Sequence variants of a minibinder designed against the methionine sulfoxide reductase MsrB

The target was bacterial peptide methionine sulfoxide reductase MsrB, an enzyme that repairs oxidized methionine residues.

Target sequence: MAERIEKDEEQWRAELDPEKYRILREAGTEPAFTGKYYRNQETGIYHCGACGAELFSSDQKYESGSGWPSFWAPASGEALETRTDRSYGMTRVEVRCARCGSHLGHVFDDGPAPTGQRYCINSAALDFEQRGDDGAGS

Starting sequence of the 86-residue helical minibinder: DKEIDEKVRKVVLTHPAVFRIIARTHYRVESLSSTLDLIRVLEEAIEALREVSRGASRDEQEGIQAIIELYREQIRNYKERRRARQ

Structure prediction before any mutation:
Amino acid sequence: MAERIEKDEEQWRAELDPEKYRILREAGTEPAFTGKYYRNQETGIYHCGACGAELFSSDQKYESGSGWPSFWAPASGEALETRTDRSYGMTRVEVRCARCGSHLGHVFDDGPAPTGQRYCINSAALDFEQRGDDGAGS
Amino acid sequence: DKEIDEKVRKVVLTHPAVFRIIARTHYRVESLSSTLDLIRVLEEAIEALREVSRGASRDEQEGIQAIIELYREQIRNYKERRRARQ
């Protein structure tokens, strides 16, 4: 069961670099094909860039061709929360970190088996912890 | 590959015509629900990118080609999903 994190926005702004704050706290979106992780194929865990919670695993990452990191499921059923987003003349489902409420991206129903879902996540919202080659680094 | 990824990032952020094609394509794909319309939008984007590539530097052409291949992957995914529903 995830422990909620409550910080005011001044605390978040002090702790996060400006690009992460814009994405995570102000619900910004990075341009397609420009993020660190959309083509990342390394084995590992993607953490919330604000609070460090485990959000996604490389096991659920796939190449969607969209220009953003795409996952067909979260790392656990408790990692994320969702809400309806009616911005820009569209209805989408916003995805947030369940622990700190930070904006991550959106989820769509055009994803692959087994879930049919595509979690389309900003690279700037994530910090990647590489694993799978830790025999050399540990 | 990191070298190709940087060329893609650079061309999207520094080439105005490429940026406009990418941004418009993203908006159109998210605004549509028909698989055939989505495929058509992506095919139009590929053709527009090919036109821009003819006048671009070698590094820009490499970045543009990588984007084209990613759009082709997206088209393949939509075509496979359409067949599976039949």

The site consisted mostly of loops. These presented the target's nonpolar Phe33, Trp68 and Met90, polar Thr34, and charged Arg39, Glu63 and Asp110, while strands contributed Arg92 and Phe108. All structures and outcomes described here were predicted by computation, and none was measured. Each round compared one edit with the parent sequence, meaning the best design up to that point.

Round 1. With p.His26Thr in helix 2, the modelled interface improved greatly. Both histidine and threonine rested against the target's Trp68, so the contacts alone did not explain the gain. The smaller side chain may have fitted more easily beside the bulky indole ring. The edit was carried into the parent sequence.

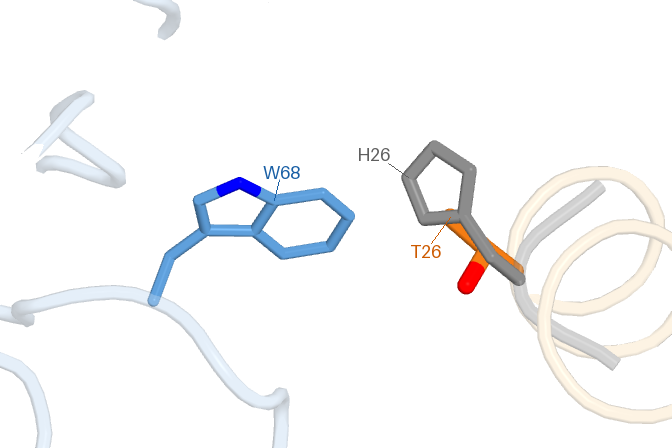
The p.His26Thr edit beside target Trp68, with the old side chain in gray, the new one in orange and the target in blue. Dashes in these pictures mark polar contacts in a single prediction; a bond that most other predictions lack is treated as absent in the text.

Round 2. The helix 1 edit p.Asp5Asn was strongly disfavored by the calculation and was dropped. Asp5 had formed a salt bridge with the target's Arg39, whereas the variant could not be placed reliably on MsrB. Because asparagine is similar in size but neutral, the negative charge was probably what mattered.

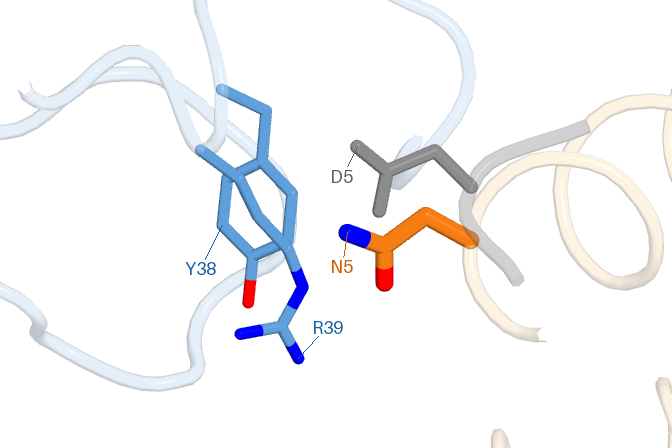
The p.Asp5Asn edit with target Tyr38 and Arg39.

Round 3. A variant carrying p.Glu30Ala in helix 2 underperformed badly in silico, and the parent sequence stood. Glu30 had paired with the target's Arg92 and lain against its Phe108. Alanine offered neither the charge nor the reach, a likely reason why no dependable binding mode emerged.

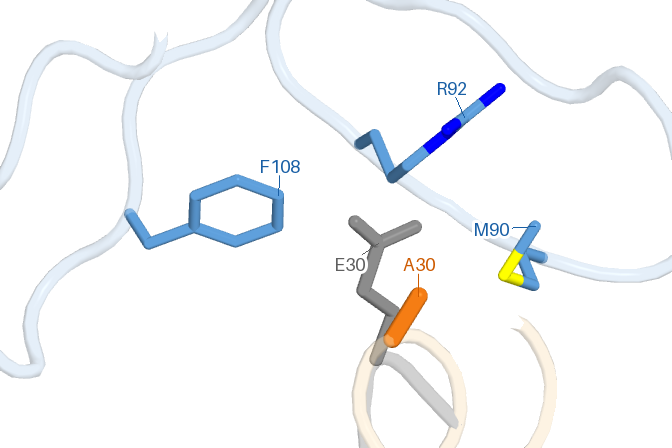
The p.Glu30Ala variant overlaid on the parent's pose, with target Met90, Arg92 and Phe108.

Round 4. The p.Ile67Leu variant, edited in helix 4, was expected to be a much weaker binder and was set aside. Ile67 had been one of several binder side chains gathered around the target's Phe33, and with leucine the predicted complex became uncertain. The two residues are nonpolar isomers, which suggested that this pocket was sensitive to where the side chain branched.

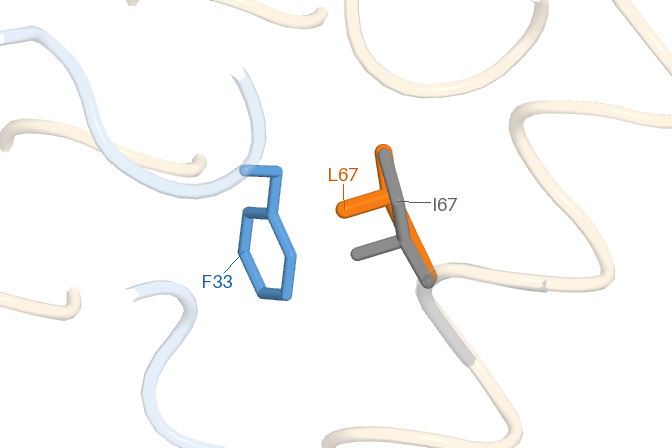
The p.Ile67Leu variant superposed on the parent's pose, beside target Phe33.

Round 5. After p.Arg9Leu in helix 1, the modelled interface deteriorated sharply, so arginine was retained. In the parent sequence Arg9 lay against the target's Thr34, but the variant had no well-defined position on the target. A long, flexible side chain with a charged tip may have suited this polar loop residue better than leucine did.

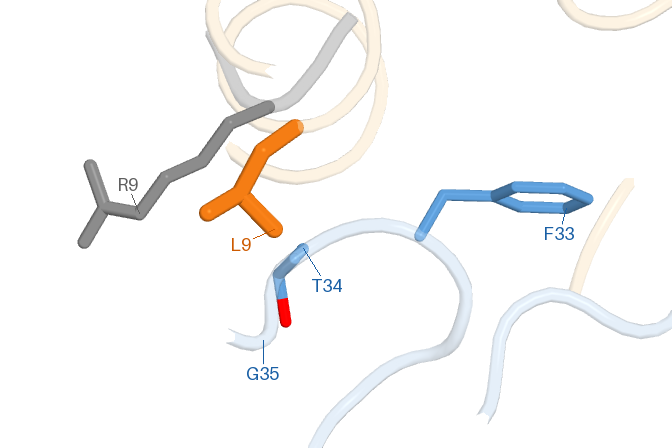
The p.Arg9Leu variant laid onto the parent's pose, with target Phe33, Thr34 and Gly35.

Round 6. The calculation heavily disfavored p.Leu13Glu in helix 1, and the edit was not kept. Leu13 had also packed against the target's Thr34, and no trustworthy complex was obtained with glutamate. Partly burying a carboxylate without a positive partner is costly, which could account for the loss.

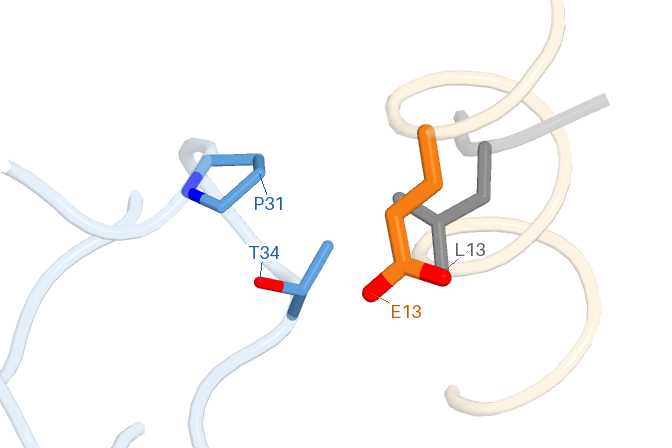
The p.Leu13Glu edit near target Pro31 and Thr34.

Round 7. The p.Tyr27Arg edit in helix 2 underperformed by a wide margin in silico and was discarded. Tyr27 had hydrogen-bonded to the backbone of the target's Tyr88 and rested on its Met90, while the variant's placement was unresolved. Arginine can also donate hydrogen bonds, but it presumably replaced the aromatic ring poorly against methionine.

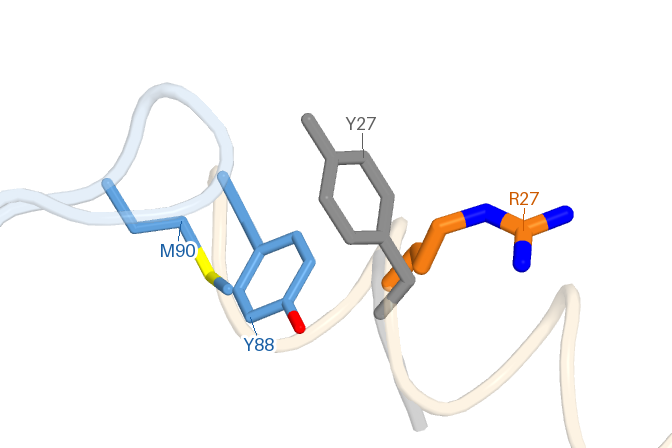
The p.Tyr27Arg variant overlaid on the parent's pose, with target Tyr88 and Met90.

Round 8. With p.Arg9Val, the design was expected to bind far more weakly, and the parent sequence was unchanged. Arginine's contact with the target's Thr34 gave way to an unreliable model of the complex. Taken with the leucine result, this implied that a shorter, nonpolar side chain could not stand in for Arg9, although length and charge were not tested separately.

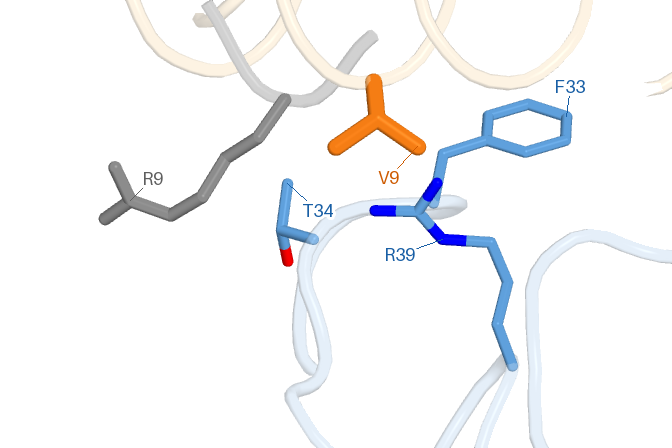
The p.Arg9Val edit with target Phe33, Thr34 and Arg39.

Round 9. The modelled interface deteriorated markedly with p.Asn77Asp in helix 4, which was rejected. Asn77 had only grazed the target's Glu63 and Ser64, yet the variant found no convincing position. Aspartate would have put a negative charge near Glu63 and removed a hydrogen-bond donor, and either change might have been responsible.

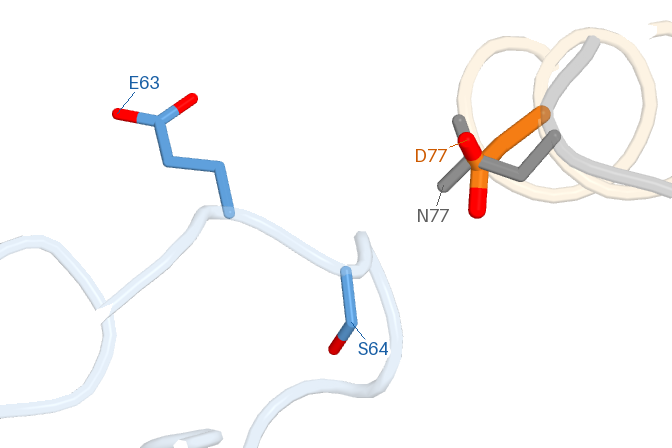
The p.Asn77Asp edit beside target Glu63 and Ser64.

Round 10. In helix 2, p.Ile22Arg was strongly disfavored by the calculation and went no further. Ile22 had formed part of the nonpolar pocket around the target's Phe33, and the arginine variant could not be positioned with any certainty. A long, charged side chain was probably hard to accommodate against that ring.

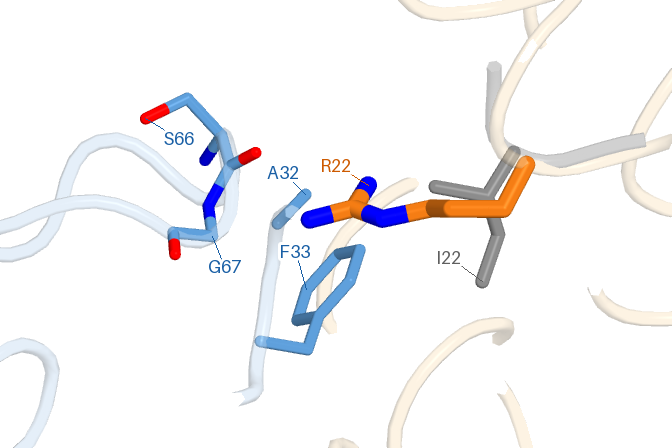
The p.Ile22Arg variant superposed on the parent's pose, with target Ala32, Phe33, Ser66 and Gly67.

Round 11. The p.Glu30Ser variant greatly underperformed in silico, so glutamate stayed. As with alanine, no reliable arrangement replaced the one in which Glu30 met the target's Arg92 and Phe108. A small polar group was apparently not enough, pointing to a need for glutamate's charge, its length or both.

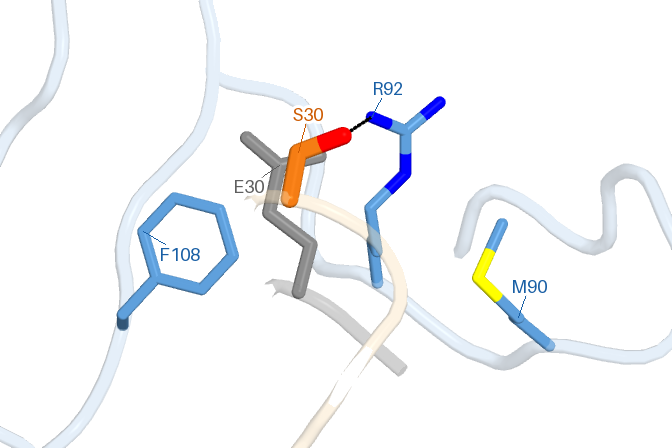
The p.Glu30Ser edit with target Met90, Arg92 and Phe108.

Round 12. Introducing p.Ser31Lys in helix 2 gave what was expected to be a much weaker binder, and it was not adopted. Ser31 had made only glancing contact with the target's Met90, and the variant's binding mode was uncertain. Losing so light a contact hardly explained the result, but lysine may have crowded the methionine's loop.

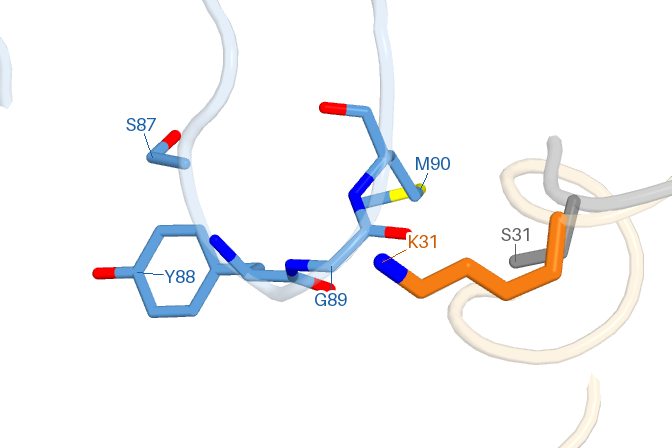
The p.Ser31Lys variant laid onto the parent's pose, with target Ser87, Tyr88, Gly89 and Met90.

Round 13. With p.Leu70Lys in helix 4, the modelled interface deteriorated severely, and leucine was kept. Leu70 had nestled against the target's Phe33, Glu63 and Gly65, whereas lysine yielded no credible complex. Any attraction to Glu63 seemed insufficient to offset the loss of nonpolar packing beside Phe33.

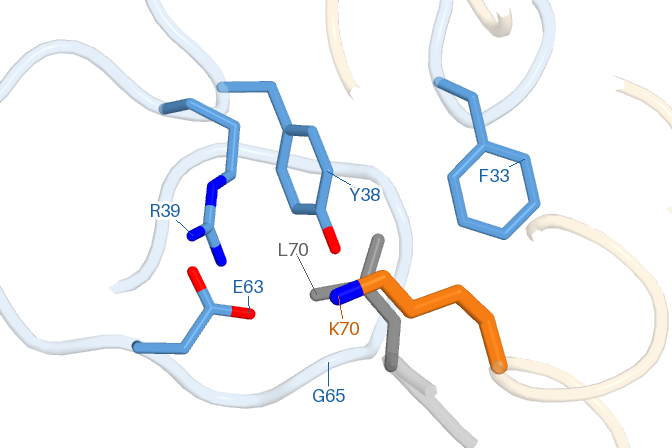
The p.Leu70Lys edit among target Phe33, Tyr38, Arg39, Glu63 and Gly65.

Round 14. The helix 3 edit p.Leu38Lys was strongly favored by the calculation and joined p.His26Thr in the parent sequence. Neither leucine nor lysine made a persistent contact with the target, so the contacts left the gain unexplained. Longer-range attraction to acidic target residues was one possibility.

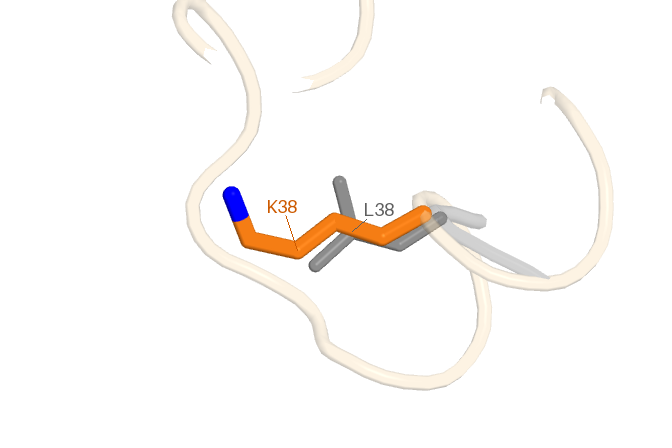
The p.Leu38Lys edit, with no target residue close enough to be drawn.

Round 15. The p.Glu47Arg variant, edited in helix 3, performed about as well as the parent sequence in silico and did not replace it. Neither side chain engaged the target consistently, which probably explained why even a charge reversal was tolerated.

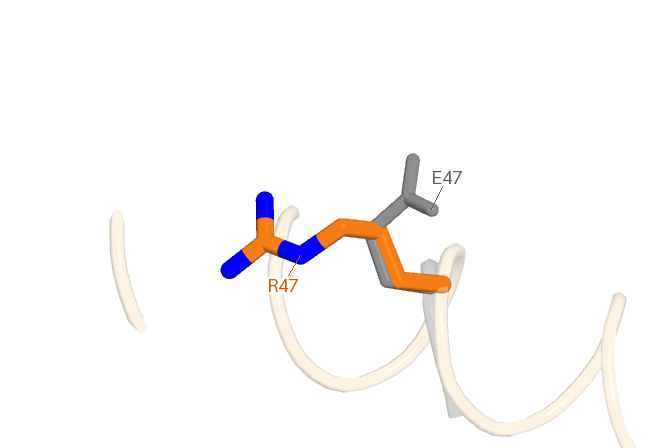
The p.Glu47Arg edit, with no target residue near enough to appear.

Round 16. With p.Thr35Leu in helix 3, the design outperformed the parent sequence in silico, and the edit was kept. Thr35 had lacked any stable target contact, while Leu35 just brushed the target's Asp110. The binder's Lys38 now packed against Asp110 and formed a salt bridge with it. The binder's Gln74 gained contact with target Ser64 but lost its hydrogen bond to the backbone of target Gly65. Leucine may therefore have acted indirectly, settling helix 3 so that Lys38 could reach a partner.

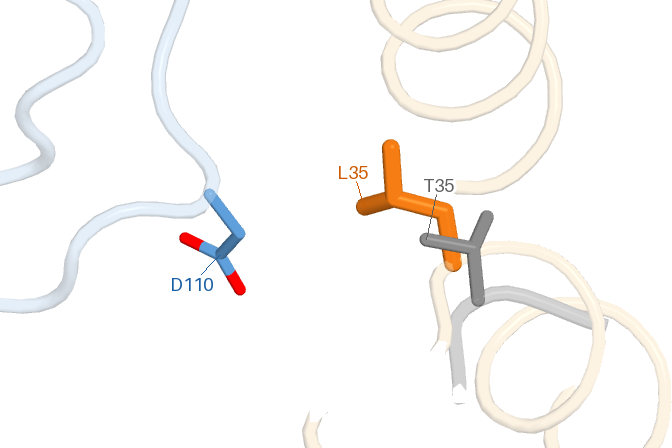
The p.Thr35Leu edit beside target Asp110.

The best design overall was p.His26Thr/p.Thr35Leu/p.Leu38Lys. It far outperformed the starting sequence in silico, and its interface was predicted with confidence.

Final sequence: DKEIDEKVRKVVLTHPAVFRIIARTTYRVESLSSLLDKIRVLEEAIEALREVSRGASRDEQEGIQAIIELYREQIRNYKERRRARQ

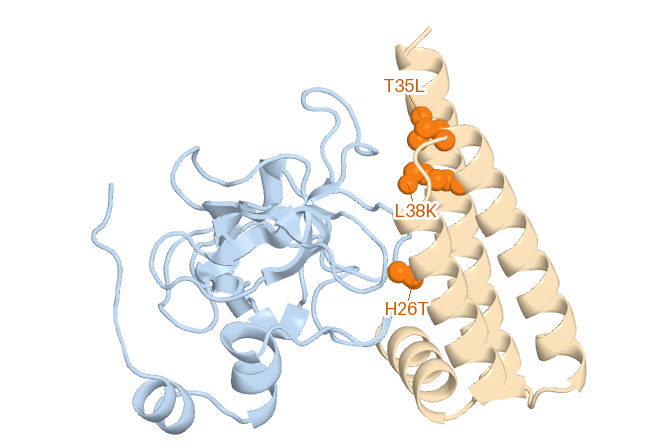
The whole final complex, with the target in pale blue, the binder in pale orange and the side chains of p.His26Thr/p.Thr35Leu/p.Leu38Lys as orange spheres.

Taken together, the predictions favored a binder that enclosed the target's Phe33 with nonpolar side chains, here Val8, Ile22, Ile67, Leu70 and Tyr71. They also favored Arg9 and Leu13 against target Thr34, a compact threonine at position 26 against target Trp68, and aromatic Tyr27 with small Ser31 at target Met90. Around this packing, the preferred charges complemented the target's, with binder Asp5 opposite Arg39, Glu30 opposite Arg92 and, once Leu35 was present, Lys38 opposite Asp110. Helix 4 added hydrogen bonds in the final model, from neutral Asn77 to the target backbone at Glu63 and Ser64, and from Tyr78 and Arg81 to the target's Asp110 loop.

The calculations argued against the charged replacements tried at binder positions 13, 22, 27, 31, 70 and 77, against removing the charges at positions 5, 9 and 30, and against even the change from isoleucine to leucine at position 67.